The target is a SpaA-like prealbumin fold domain-containing protein from Bacteroidota, and the sequence used here may be one domain of it.

Target sequence: MRKAGFIFLIGLSLASFRTVQLFNTSLTITVRDEVGNTVAGASVKLFETEENYTKETNSIAEGTTDAKGVAKFKKLKPAAYFVLVKKDDKDNAGGGEKIGKLEEGKFNKVTIVIQ

The binder is a nanobody with this starting sequence: QVQLQESGGGLVQAGGSLRLSCAASERNSRPYIMGWFRQGPGKEREFAAAILVFEGITYYADSVKGRFTISRDNDKNTVYLQMNSLKPDDTAVYYCAATRTFFEGLQYSPEFYSYWGQGTQVTVSS

The site on the target includes a strand from Lys109 to Ile114, the terminal Gln115, a glycine-rich loop from Asp91 to Lys101, and a patch from Arg32 to Gly36. All structures and binding outcomes here are computed, and none has been measured. Each step changes the working design, meaning the best binder so far.

## Step 1: Positions 29, 100, 104 and 115

Carrying Ser29 to Phe, Arg100 to Glu, Glu104 to Gln and Tyr115 to Phe, the binder is predicted to bind far worse than the starting design. Beforehand, Ser29 in CDR1 hydrogen-bonds to target Gln115. In CDR3, Arg100 bonds to the target backbone at Asn92, Ala93 and Val113, Glu104 at Lys109, and Tyr115 at Gly94. The variant cannot be placed reliably on the target. Reversing the arginine's charge and removing the tyrosine's hydroxyl could both hurt, but neither is tested alone. The starting design stays.

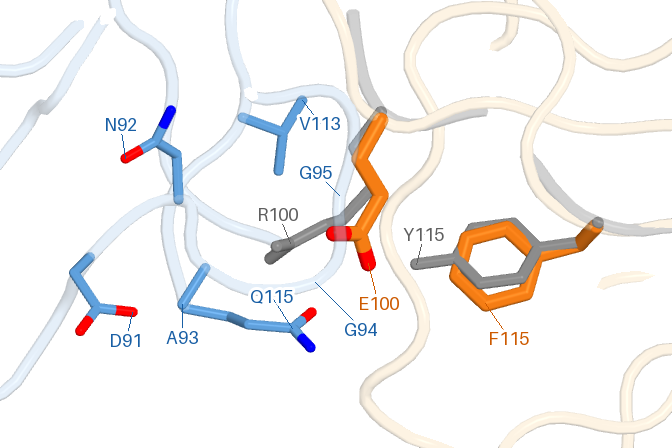
Arg100 to Glu and Tyr115 to Phe, overlaid on the earlier pose, with old side chains gray, new ones orange, and target residues including Asn92, Gly94 and Val113 blue. Throughout, dashed lines are the polar contacts of just the one model drawn; the text follows the consensus of the predictions, so the two can differ.

## Step 2: Position 107

Binding with Gln107 to Glu is predicted to improve. This CDR3 position has no lasting contact with the target before or after, so the contacts do not explain the gain. Glu107 enters the working design.

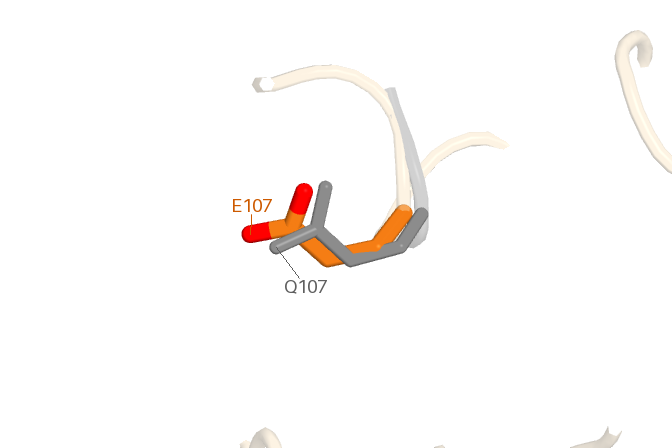
Gln107 to Glu, with no target residue near enough to draw.

## Step 3: Positions 28, 103 and 114

In this binder, Asn28 to Pro, Phe103 to Trp and Ser114 to Leu together reduce predicted binding. In CDR1, proline loses a backbone hydrogen bond to target Gln115. In CDR3, tryptophan keeps phenylalanine's packing against target Ile99, Gly100, Leu102 and Val110, trading Asn108 for Lys101. Position 114 only grazes the target either way. The lost bond is one possible cause, and all three changes are dropped.

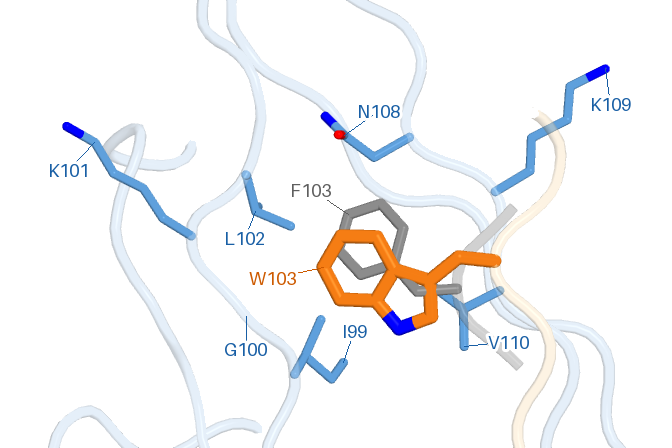
Phe103 to Trp beside target Ile99 through Leu102 and Asn108 through Val110.

## Step 4: Positions 99, 100 and 112

The combination of Thr99 to Asp, Arg100 to Tyr and Phe112 to Ile, all in CDR3, is computed to destabilize binding. Tyrosine only brushes the target strand, losing arginine's bonds to target Ala93 and Val113. Asp99 and Ile112 make no steady contact, and binder Thr101 loses its bonds to target Gly95 and Gly96. The changes appear to loosen the hold on the glycine-rich loop, and none is kept.

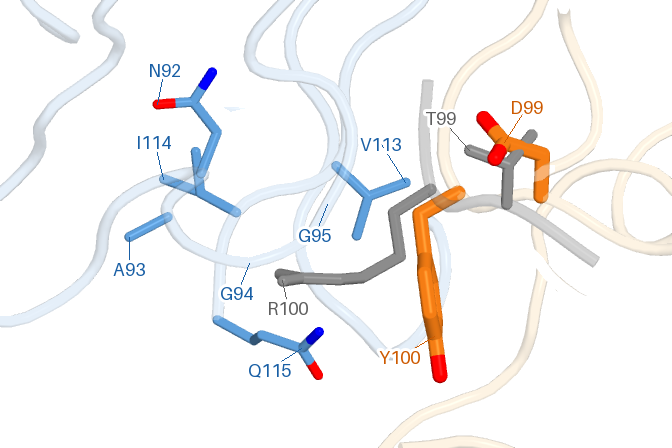
Arg100 to Tyr and Thr99 to Asp near target Asn92 through Gly95 and Val113 through Gln115.

## Step 5: Positions 30, 103 and 114

With Arg30 to Gly, Phe103 to Glu and Ser114 to Lys, the binder is expected to hold the target more firmly. Position 30 in CDR1 stays at the fringe of the interface. Glu103 packs less widely than phenylalanine but hydrogen-bonds to the backbone of target Gly100. Lys114, longer than serine, reaches target Gly94 and forms a salt bridge with target Glu97. Binder Arg100 also gains a backbone bond to target Gly95. These polar contacts may explain the gain, though no single change can be credited. All three are carried forward.

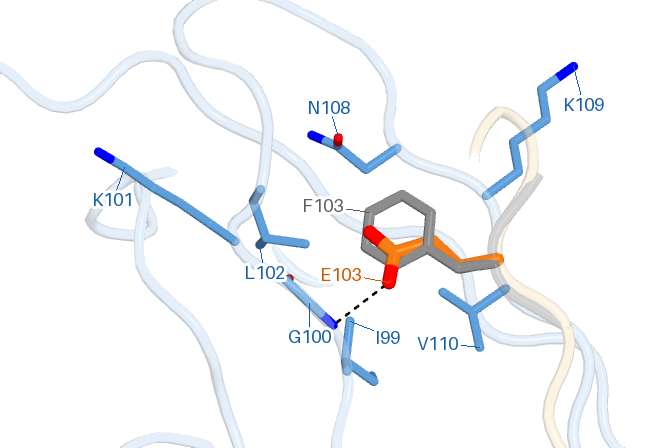
Phe103 to Glu with target residues including Ile99, Gly100 and Val110.

## Step 6: Position 115

With Tyr115 to Leu introduced, the modelled affinity falls sharply. Tyrosine hydrogen-bonds to the backbone of target Gly94, whereas leucine, shorter and without a hydroxyl, finds no steady contact. The salt bridge from binder Lys114 to target Glu97 also disappears. Tyrosine's reach and polar tip seem important, and it stays.

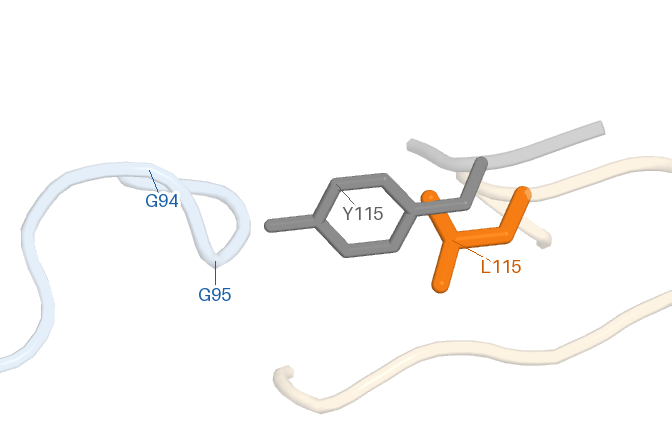
Tyr115 to Leu beside target Gly94 and Gly95.

## Step 7: Position 101

Carrying Thr101 to Arg, the binder is predicted to bind far worse than the working design. This CDR3 threonine lies against target Gly96 and bonds to the backbone there and at Gly95. The variant has no reliable bound arrangement. Glycines allow a close approach, which probably leaves too little room for arginine. Thr101 remains.

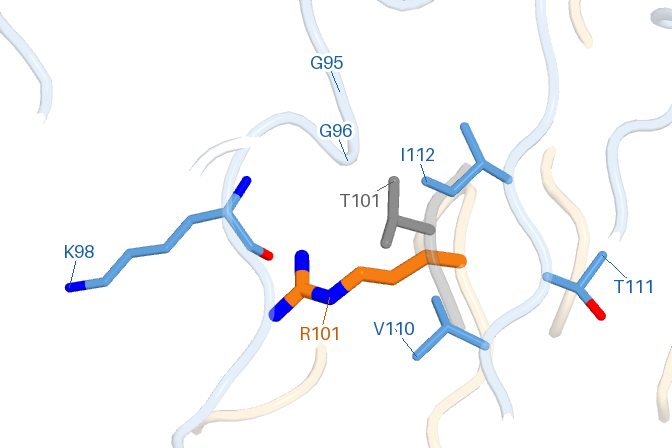
Thr101 to Arg among target residues including Gly95, Gly96 and Ile112.

## Step 8: Position 54

Binding with Phe54 to Gln is computed to worsen greatly. The CDR2 phenylalanine rests on target Glu34, Val35 and Gly36, and without it the binder's placement becomes uncertain. A flexible polar amide is probably a poor substitute for a flat, nonpolar ring on this patch. The change is discarded.

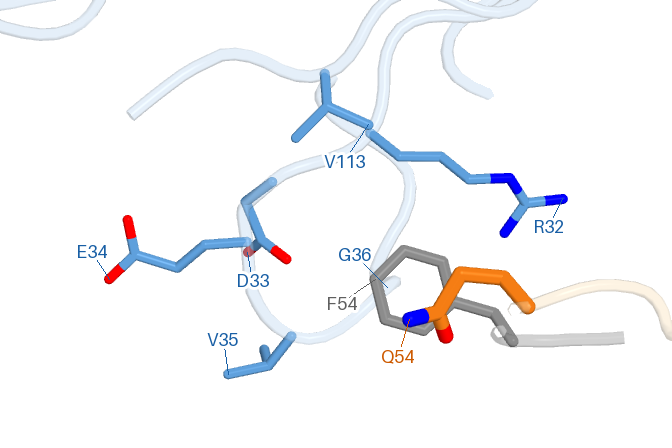
Phe54 to Gln near target Arg32 through Gly36 and Val113.

## Step 9: Position 32

In this binder, Tyr32 to Val greatly reduces predicted binding. The CDR1 tyrosine spans target Arg32, Thr111 and Val113, while valine reaches only Thr111. A small hydrophobic group apparently cannot cover this stretch of strand surface, so the working design keeps Tyr32.

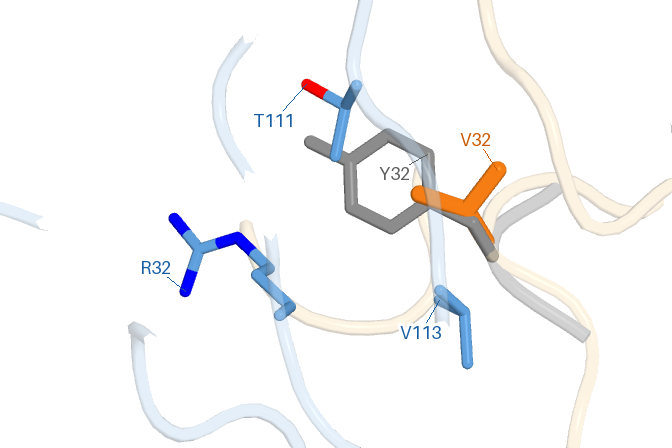
Binder Tyr32 to Val with target Arg32, Thr111 and Val113.

## Step 10: Positions 54, 100, 104 and 115

Together, Phe54 to Gly, Arg100 to His, Glu104 to Gln and Tyr115 to Arg are predicted to be strongly destabilizing for binding. No dependable bound structure emerges, so the new contacts are unknown. The original residues pack around target Val35 and bond to the backbone of the target's loop and strand. The result agrees with the single changes at 54 and 115, but cannot be divided among the four. All are dropped.

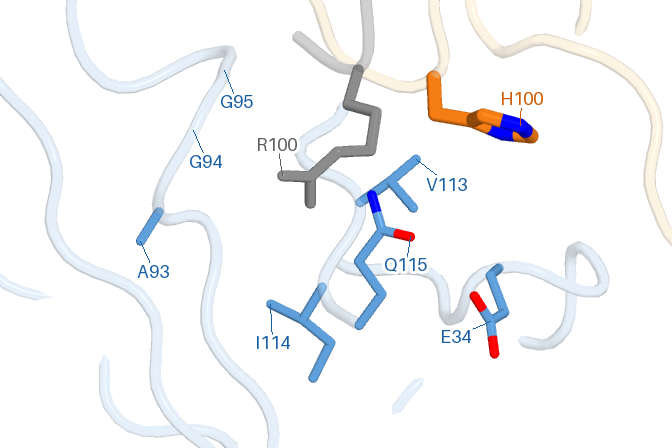
Arg100 to His near target Glu34, Ala93 through Gly95 and Val113 through Gln115.

## Step 11: Position 99

With Thr99 to Tyr, the binder is expected to hold the target less firmly. This position's hydrogen bond moves from the backbone of target Gly95 to that of Gly96. Next door, binder Arg100 loses its packing on target Gly95 and its backbone pairing with Gly95 and Val113. The larger ring may displace its neighbour, and Thr99 is retained.

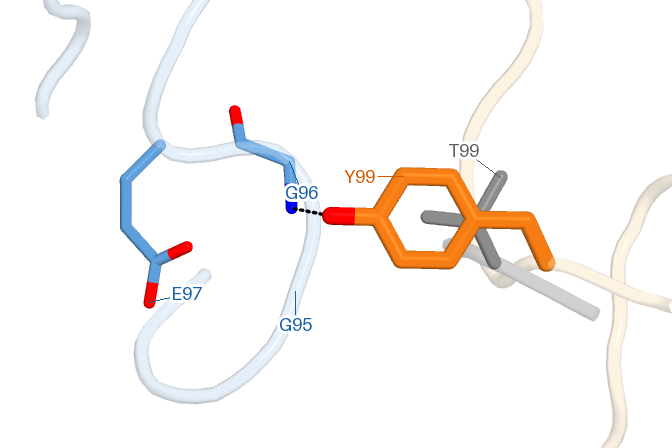
Thr99 to Tyr beside target Gly95, Gly96 and Glu97.

## Step 12: Position 112

With Phe112 to Ala introduced, the predicted affinity rises. Alanine gives up the ring's contact with target Gly100. Binder Glu103 shifts its packing from target Gly100 to Ile99, and binder Arg100 loses a hydrogen bond to target Val113. These contacts do not clearly explain the gain, but the ring appears dispensable. Ala112 joins the working design.

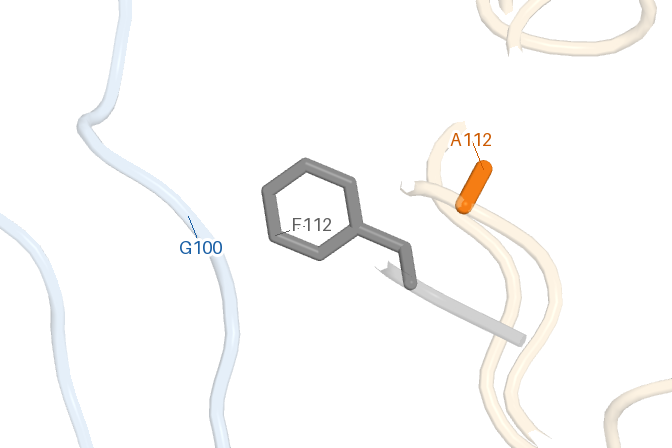
Phe112 to Ala with target Gly100.

## Step 13: Positions 53, 104, 106 and 109

Carrying Val53 to Met, Glu104 to Trp, Leu106 to Lys and Ser109 to Lys, the binder is predicted to bind better than the working design. Trp104 preserves the backbone bond and packing with target Lys109, and adds packing on target Val110 and a hydrogen bond to Thr111. Binder Phe54 gains contact with target Val113. Lys106 in CDR3 only skims target Lys101, and binder positions 53 (CDR2) and 109 (CDR3) still make no steady contact. Tryptophan's broad ring is a plausible contributor, but it is not tested alone. All four changes are kept.

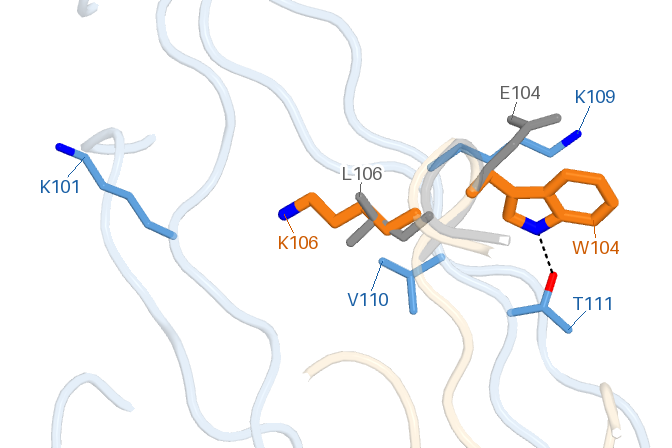
Glu104 to Trp and Leu106 to Lys near target Lys101, Lys109, Val110 and Thr111.

## Step 14: Positions 55, 103 and 114

Binding with Glu55 to Gln, Glu103 to Arg and Lys114 to Tyr is predicted to stay about the same. Neutral Gln55 in CDR2 loses the salt bridge to target Arg32. Arg103 hydrogen-bonds to target Gly100, Lys101 and Asn108, Tyr114 engages target Lys98, and binder Lys106 gains a salt bridge to the target's own Glu103. Gains and losses may cancel, and the working design is unchanged.

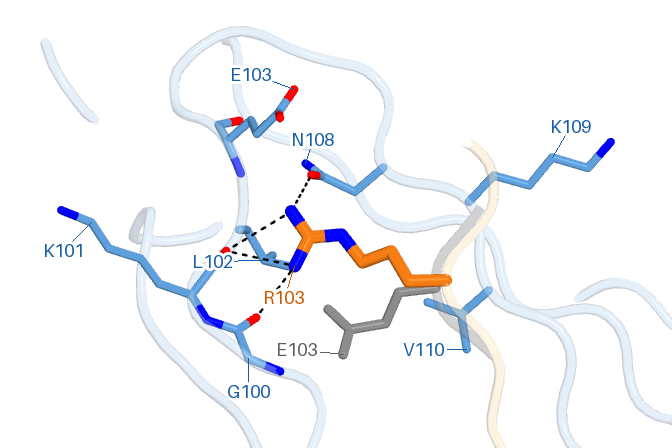
Binder Glu103 to Arg with target residues including Gly100, Lys101, Leu102 and Asn108.

## Step 15: Position 103

In this binder, Glu103 to Met does not appreciably alter predicted binding. Methionine loses the bond to target Gly100 and packs on target Leu102 instead of Ile99, still touching Val110. Binder Lys106 and Lys114 gain salt bridges to target Glu103 and Glu97, respectively. The position seems to accept polar or nonpolar side chains, and the glutamate stays.

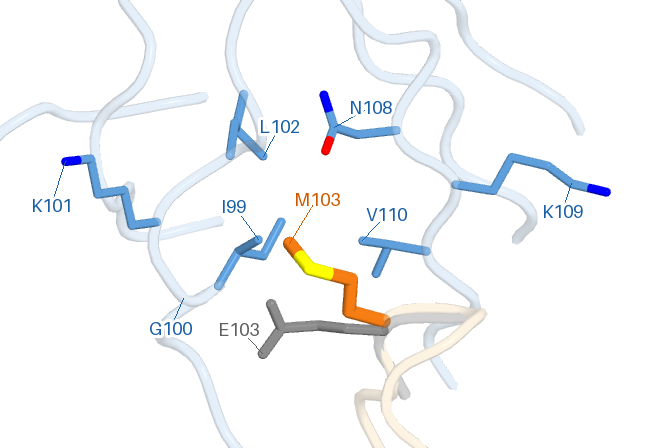
Binder Glu103 to Met with target residues including Ile99, Gly100, Leu102 and Val110.

## The resulting design and what the target wants

The best design is the one from step 13, predicted to bind far better than the start. Its new residues are Gly30, Met53, Glu103, Trp104, Lys106, Glu107, Lys109, Ala112 and Lys114, and its interface is modelled with confidence.

Final sequence: QVQLQESGGGLVQAGGSLRLSCAASERNSGPYIMGWFRQGPGKEREFAAAILMFEGITYYADSVKGRFTISRDNDKNTVYLQMNSLKPDDTAVYYCAATRTFEWGKEYKPEAYKYWGQGTQVTVSS

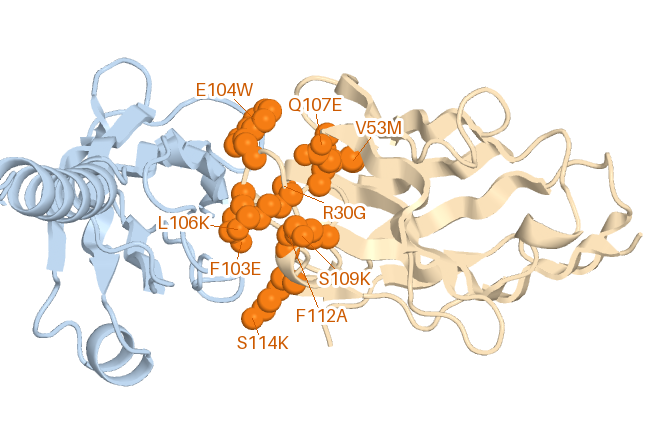
The whole final complex, with the target pale blue, the binder pale orange and side chains that differ from the start as orange spheres.

The predictions favor a binder that recognizes the target's backbone. CDR3 positions 100, 102 and 104 pair with the target strand at Val113, Thr111 and Lys109. The glycine-rich loop is held by hydrogen bonds from a long Arg100, a compact Thr101 and a hydroxyl-bearing Tyr115, although Arg100 is only ever changed alongside other residues. Aromatic rings at binder positions 32 and 54 cover the surface around target Arg32, Val35 and Val113, where binder Glu55 adds a salt bridge.

There is more freedom elsewhere in CDR3. Position 103 accepts glutamate or methionine, and alanine is favored over phenylalanine at 112. Glu107 helps for reasons the contacts do not show, while Trp104 and Lys114 add contacts within favorable combinations. The predictions argue against bulky residues at 99 or 101, against giving up the rings at 32 or 54, and against losing the hydrogen bonds made by Arg100 and Tyr115.